Mutating a nanobody against a DUF721 domain

The starting design was a nanobody of 120 residues, set against a mostly helical surface of a DUF721 domain-containing protein from a Saprospiraceae bacterium. Every structure here was computed, and every statement about binding was inferred from those models without any measurement.

Target sequence: MKKNNEQKLNEILAEFKNQKQLKSNLIKKDIMQAWENIFGDFIKSYTLELRYIDNTVIVKLNSSSLKKELMMNRQKILDQLRQRLPELKIHDIEIR

Starting nanobody sequence: EVQLAESGGGLVEPGGSLRLSCAASGRSFSGLILGWGRQAPGKQRELVATIDSDGTTNYVDSVKGRFTISRDNAKNTVYLQMNSLKPEDTAVYYCNALSLGPNLRLILSWGQGTQVTVSS

In silico complex, binder last:
């Protein structure tokens, strides 16, 4: 059965969305690796979620004490992320 | 640096209880994030319980309701009360202490471990 032009357009748009999602996942992987390189591998055990939205790194932690420590060092962390990932042009970090 | 020494491990029957203790020397526990991990034969070490400096606790699902972590900063000691023990809890148990260093590097100290064996 031959696909109409609307079906072909929908397939093309779905393919672009898949490519965008793959790039987003690779960026998150790169940021997570930089995160681990800054603090050491064990930080992964305390990191519930890491997201990258609007040039902002958003990290959720499972420890209130660690969150407080990292917030006190927020600018140093941001500088380290920018140094390791200059191509992303990271503007900000939120520690939740 | 902090040095950690675990005690209280041993052999128990399923359903039994043990209380692990971890004493610190070299520095005070009071500002540290403390925890207990375990390593079963052929497996990677896993955290099972943590206690923040403000007293907030977290547990993995497999031990929730059976294990209780507590701390006594005056005695520089952290405890793990283990109840309703199962053969799956058999492992070397390690206490740990975690803090953030001035260069952003996590400072993680582990003890030498104490063996817990749950067998009939």
């Amino acid at each position: 059965m031959k696909k109409n032009n609307e079906q072909k357009l929908n397939e093309i748009l779905a393919e672009f969305k898949n490519q965008k999602q793959l790039k987003s996942n690779l960026i998150k992987k790169d940021i997570m690796q930089a995160w681990e390189n800054i603090f050491g591998d064990f930080i992964k055990s305390y990191t519930l979620e890491l997201r990258y939205i609007d040039n902002t790194v958003i990290v959720k932690l499972n420890s209130s004490s660690l969150k407080k420590e990292l917030m006190m060092n927020r600018q140093k962390i941001l500088d380290q992320l920018r140094q390791r990932l200059p191509e992303l042009k990271i503007h900000d970090i939120e520690i939740r | 640096e902090v040095q950690l020494a675990e005690s209280g491990g041993g052999l128990v029957e399923p359903g039994g209880s043990l209380r692990l203790s971890c004493a610190a020397s070299g520095r005070s526990f009071s500002g540290l994030i403390l925890g207990w991990g375990r390593q079963a034969p052929g497996k990677q070490r896993e955290l099972v319980a943590t206690i923040d400096s403000d007293g907030t606790t977290n547990y993995v699902d497999s031990v929730k309701g059976r294990f209780t972590i507590s701390r006594d900063n005056a005695k520089n000691t952290v405890y793990l009360q283990m109840n309703s023990l199962k053969p799956e809890d058999t492992a070397v148990y390690y206490c740990n202490a975690l803090s953030l260093g001035p260069n952003l590097r996590l400072i993680l100290s582990w003890g030498q471990g104490t063996q817990v064996t749950v067998s009939s």

Residues are numbered sequentially along each chain, without an antibody numbering scheme. The nanobody's CDR3 laid L98, L100, L104 and L106 across a largely hydrophobic patch that included target I38, F39, I43 and Y46, while L108 and framework residues L47 and W110 met target F42. In CDR2, D52, S53, D54 and N58 made hydrogen bonds along target N62 to S65, where a loop runs into a helix. I33 of CDR1 rested against target S65 and L66.

Each mutant of the nanobody was compared with the parent, meaning the best design up to that point.

With D54Q+L104E, predicted binding was much weaker, and the complex could not be modelled with confidence. In the parent, D54 hydrogen-bonded to target S64, and L104 lay among target I38, F39, N73, K76 and I77. Burying a carboxylate beside nonpolar groups costs it its water, so glutamate was a plausible culprit, though the glutamine may have contributed. The starting design remained the parent.

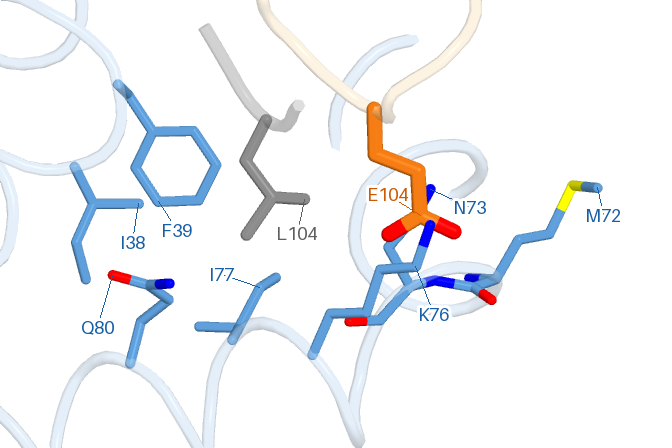
L104E laid onto the parent's pose, with the old side chain gray, the new one orange and target residues, including I38, F39 and I77, blue. In every panel, a dashed line is a polar contact in that particular model; the text counts only contacts that most of the models share.

N96I+L104F+R105K sent computed binding far down and left no reliable pose. All three positions were in CDR3, where N96 had only grazed target Y46, and R105 target I38 and F39. Phenylalanine kept position 104 hydrophobic, but its rigid ring may not have fitted the leucine's space. The three effects could not be separated.

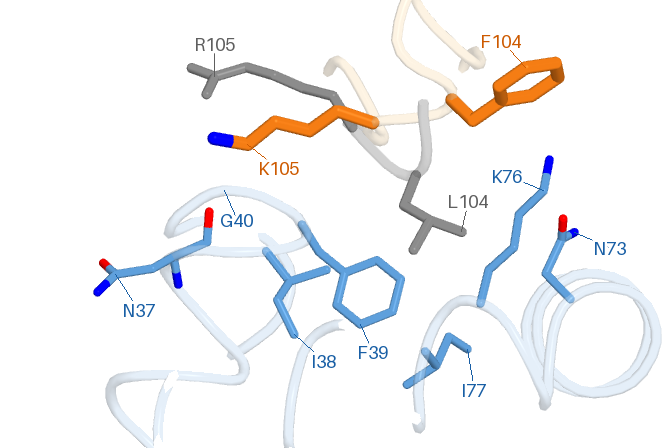
L104F and R105K laid onto the parent's pose, near target I38, F39, N73 and I77.

For S53R+R105P+L106S, predicted affinity fell, and the binding mode became uncertain. S53 had hydrogen-bonded to target S65. L106 had shared a backbone hydrogen bond with target F39 while its side chain touched F39 and I43. Serine offers little nonpolar surface, and a neighbouring proline restricts the backbone, so either could have disturbed that arrangement.

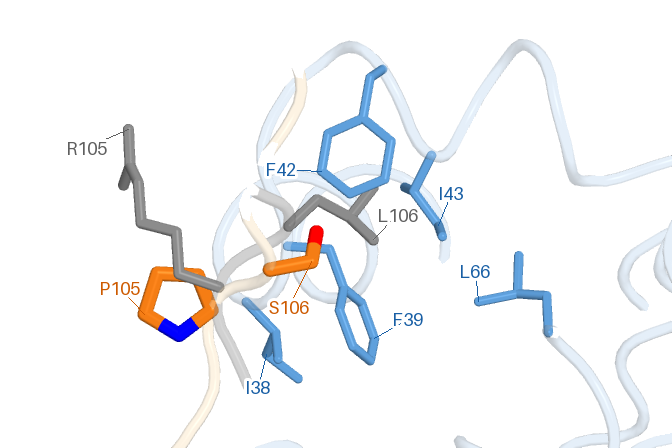
R105P and L106S beside target I38, F39, F42 and I43.

With T56N+T57I in CDR2, predicted binding was improved. T56 had scarcely reached target S64, whereas N56 hydrogen-bonded to it; position 57 made no steady contact with either side chain. Nearby, D54 gained contact with target S65 and a salt bridge to target K68, although I33 lost its contact with S65 and S53 its hydrogen bond there. The longer reach at 56 was a reasonable explanation, but an indirect effect of I57 was possible. This mutant became the parent.

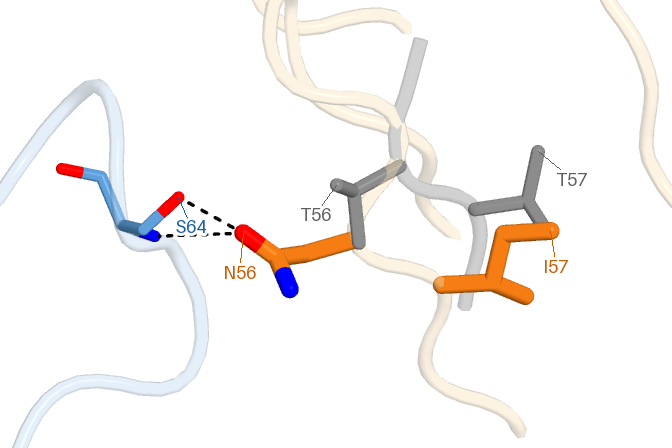
T56N and T57I with target S64.

D54N+R105I greatly reduced predicted binding, and no dependable pose emerged. Asparagine has nearly the shape of aspartate but lacks the charge for a salt bridge to target K68. In this parent, R105 also hydrogen-bonded to the backbone of target N37 and leaned on target F39, and an isoleucine side chain cannot donate such a bond. Either loss could have mattered.

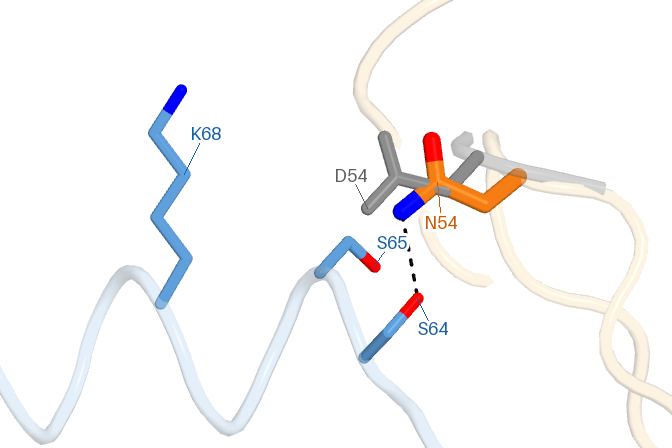
D54N among target S64, S65 and K68.

After S53R+L104I, computed binding went down sharply, although the interface looked much the same. R53 brushed target S65 as the serine had, and I104 touched the same target residues as the leucine. Elsewhere, D54 no longer nestled against target S65, nor R105 against target F39. These modest changes did not explain so large a drop.

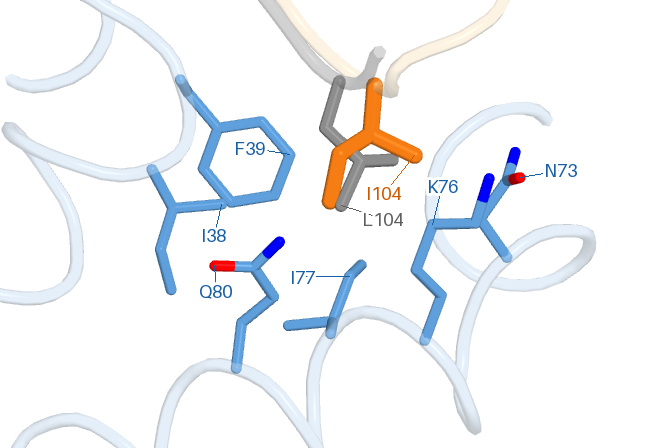
L104I surrounded by target I38, F39, N73, K76 and I77.

D52L+N58T made predicted binding far weaker, with no trustworthy placement on the target. D52 had been the hub of the CDR2 network, hydrogen-bonding to target S63 and S64 and to the backbone of S64 and S65. A carboxylate suits the exposed amide groups at the start of a helix, which leucine cannot satisfy. The shorter threonine may also have missed the bond from N58 to the backbone of target N62.

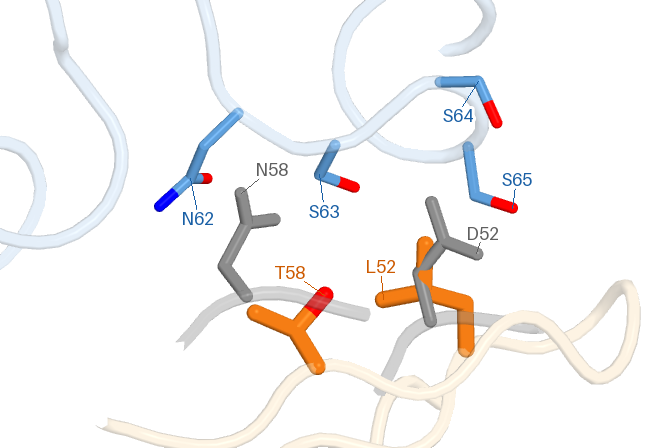
D52L and N58T along target N62, S63, S64 and S65.

L106A alone caused a large fall in predicted affinity, and the pose was no longer well defined. The leucine had touched target F39, F42 and I43. Alanine can in principle make the same backbone hydrogen bond to F39, so the result suggested that the side chain was needed to fill this hydrophobic site and hold the loop in place.

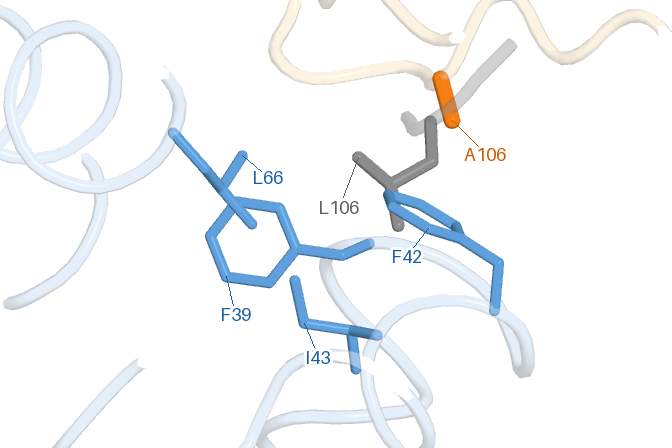
L106A facing target F39, F42, I43 and L66.

With R105W, computed binding went far down and the model lost a convincing pose. Arginine had combined an aliphatic stem, able to lie against target F39, with a polar tip able to reach the backbone of target N37. A bulky, rigid indole probably could not do both. This single mutation showed that position 105 mattered to the prediction in its own right.

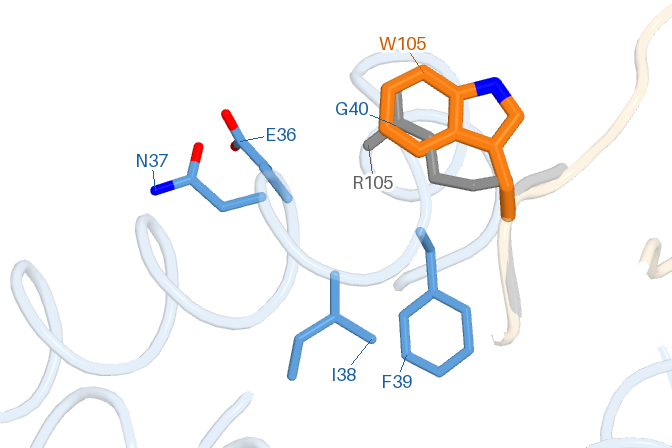
R105W near target N37, I38, F39 and G40.

For D54E+L104N+L106E, predicted binding was heavily reduced, and the docking was unreliable. Glutamate at 54 kept the charge but lengthened the side chain that had met target S64, S65 and K68. The other mutations put polar groups in place of leucines flanking target F39, which seemed the likelier problem, although nothing isolated it.

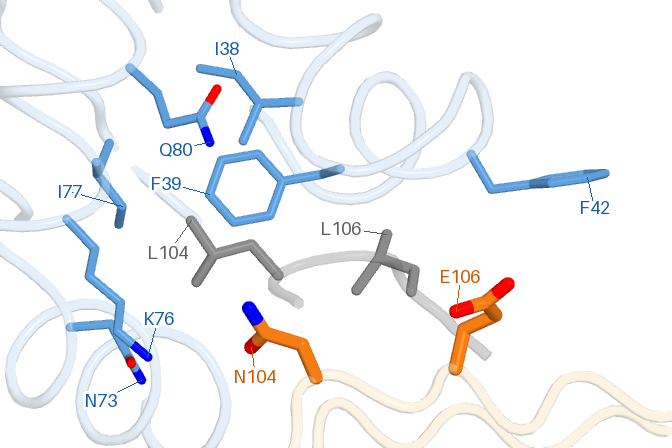
L104N and L106E laid onto the parent's pose, with target I38, F39, F42 and I77.

D52Y+L98D lowered predicted affinity steeply and gave no credible complex. Tyrosine replaced the compact carboxylate beside target S63 to S65 with a large ring, while aspartate brought a charge to where L98 had lain against target Y46. Both were chemically poor matches, and their shares of the loss were unknown.

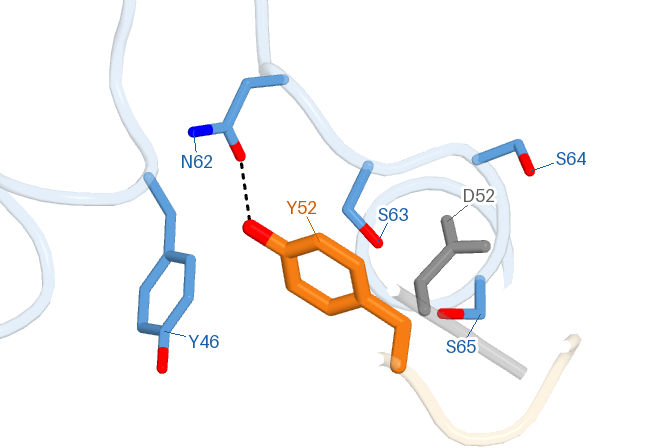
D52Y beside target N62, S63, S64 and S65.

With L108S, near the end of CDR3, computed binding went up. Serine still touched target F42, and N96 and L98 now reached that ring too. S53 regained its hydrogen bond to target S65, while R105 lost contact with target F39. The smaller side chain may have let its neighbours settle around F42, so a leucine beside an aromatic ring was not necessarily the best fit. The mutation was carried into the new parent.

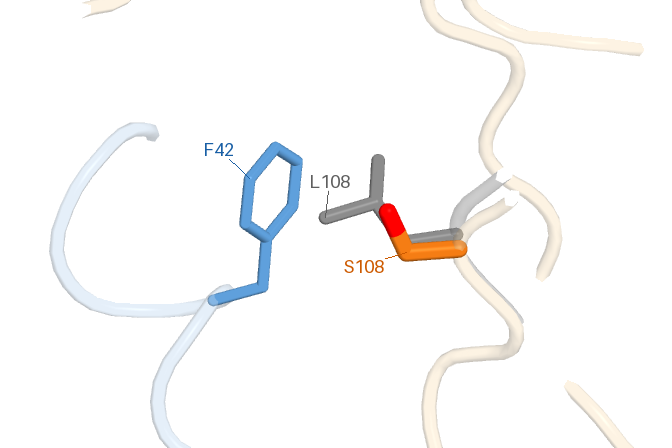
L108S next to target F42.

S53T+L106V left predicted binding much weaker and the pose in doubt. Both mutations looked conservative, but both introduced branching close to the backbone. Threonine may have hindered the hydrogen bond to target S65. Valine is shorter than leucine and may have underfilled the site formed by target F39, F42 and I43, as alanine apparently had.

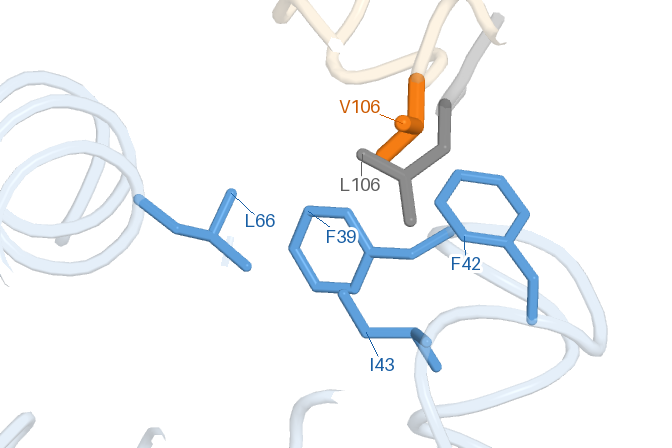
L106V against target F39, F42, I43 and L66.

For S28D+L98N+G101A, predicted affinity fell a long way. Positions 28 in CDR1 and 101 in CDR3 made no steady target contact before or after. L98 had lain against target F42 and Y46; N98 still touched F42 but met Y46 through a hydrogen bond. Elsewhere, L100 gained contact with target L70, the P102 backbone bonded to target K76, and L106 exchanged side-chain contact with target F39 for Y46. D52 lost a hydrogen bond to target S65. The new contacts evidently did not make up for the losses.

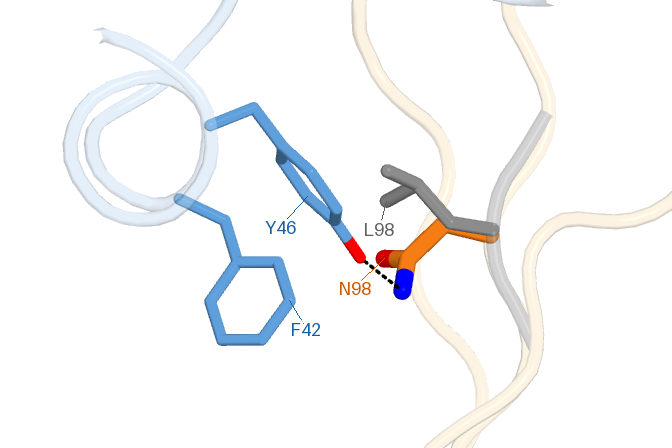
L98N with target F42 and Y46, in the triple mutant.

L98N by itself also sent computed binding far down. The asparagine hydrogen-bonded to target Y46 but gave up the leucine's close fit against both aromatic rings. N96 lost contact with target F42, and L106 gained contact with Y46. This mutation was therefore enough to produce a large loss, probably because a hydrogen bond was a poor trade for nonpolar contact here.

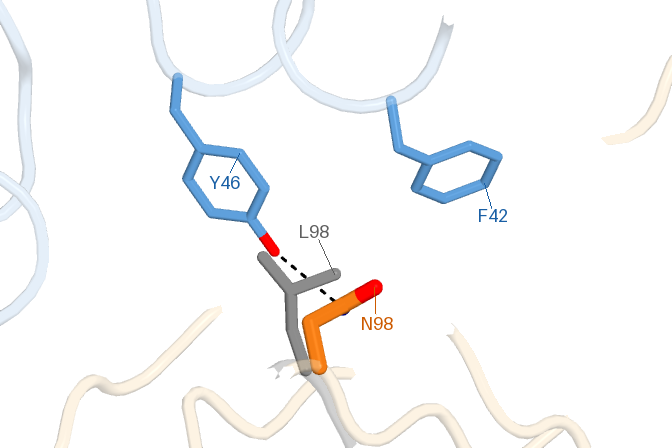
L98N with target F42 and Y46, as a single mutation.

With D54S, predicted binding was greatly reduced. The aspartate had hydrogen-bonded to target S64, pressed against S65 and paired with K68; serine only skimmed S64 and S65. Both charge and reach were plausibly involved. The earlier glutamine, asparagine and glutamate mutants were consistent with a need for aspartate, though each had carried other mutations.

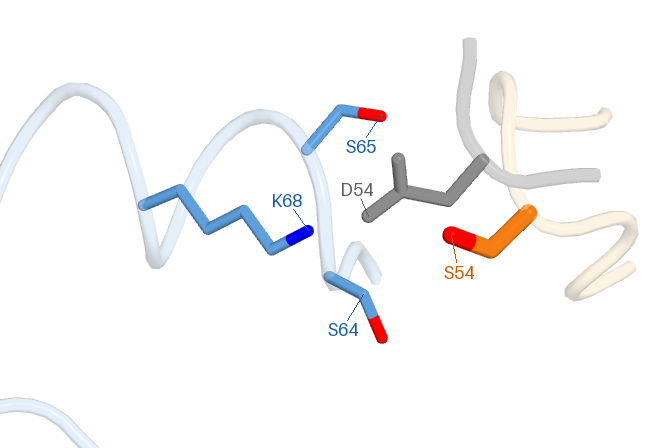
D54S near target S64, S65 and K68.

After S28D+G31S+N56L, predicted affinity rose. The CDR1 positions, 28 and 31, made no steady contact in either design. At 56, leucine gave up the hydrogen bond to target S64 and instead lay across target S63 and S64. Since asparagine had itself accompanied a gain over threonine, reach may have counted for more than polarity here, though indirect help from CDR1 could not be excluded. All three mutations passed into the parent.

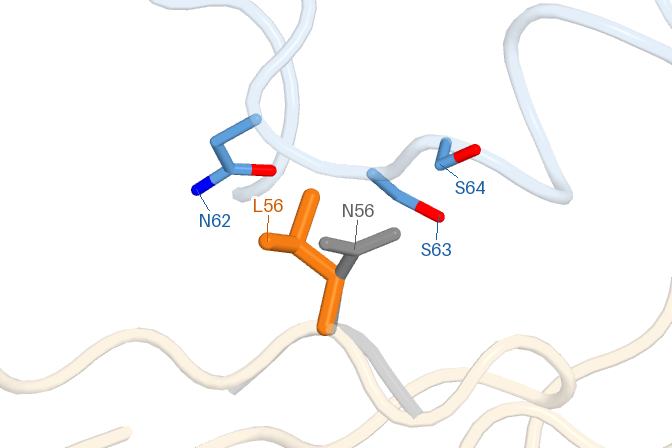
N56L alongside target N62, S63 and S64.

I33G made predicted binding much weaker, and the nanobody could not be placed with confidence. In the parent, this CDR1 isoleucine touched target Y46 and L66, between the regions held by CDR2 and CDR3. Glycine removed that side chain and added backbone flexibility, probably leaving a gap in the interface.

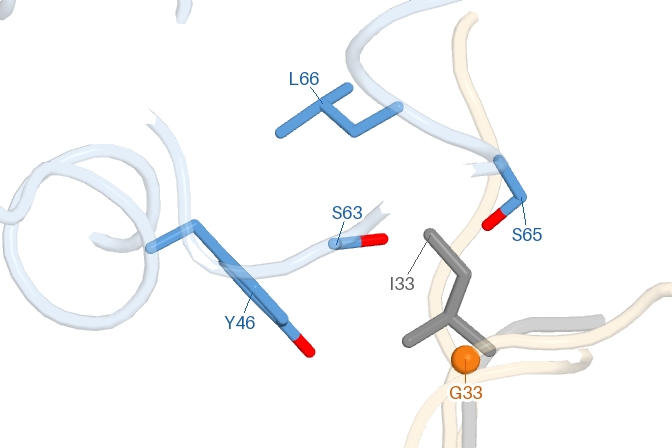
I33G facing target Y46, S65 and L66.

The best design overall differed from the start by S28D+G31S+T56L+T57I+L108S. Its predicted binding was far stronger than the starting design's, and its interface was modelled with confidence.

Final nanobody sequence: EVQLAESGGGLVEPGGSLRLSCAASGRDFSSLILGWGRQAPGKQRELVATIDSDGLINYVDSVKGRFTISRDNAKNTVYLQMNSLKPEDTAVYYCNALSLGPNLRLISSWGQGTQVTVSS

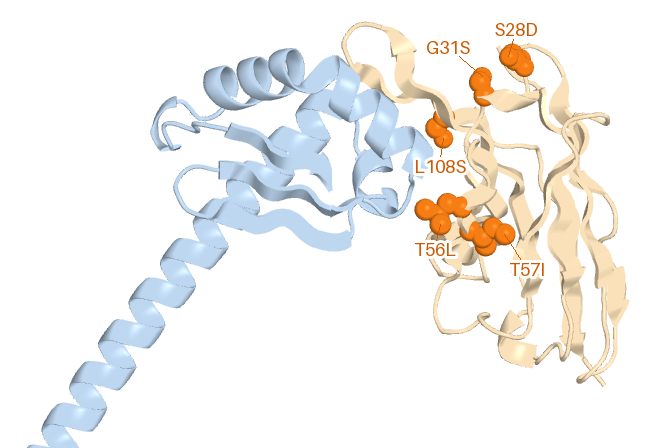
The final complex, with the target pale blue, the nanobody pale orange and side chains that differ from the start as orange spheres.

For this target, the predictions favored a well-fitted hydrophobic surface next to a precise polar network. Nanobody I33, L98 and L106 carried the nonpolar contact with target F39, F42, I43, Y46 and L66, and each fared badly when singly made much smaller or polar. Leucine also appeared best at 104, though that position was never changed alone. In CDR2, the models favored aspartate at 54 for target S64 and K68 and, on the evidence of combined mutants, keeping D52, S53 and N58 along target N62 to S65. They preferred arginine to tryptophan at 105.

The room for predicted gains lay in a small side chain at 108 beside target F42, and probably a longer one such as leucine at 56 over target S63 and S64. The predictions argued against putting polar or charged groups in place of the central leucines, removing the CDR2 carboxylates, or assuming that a similar side chain would fit equally well.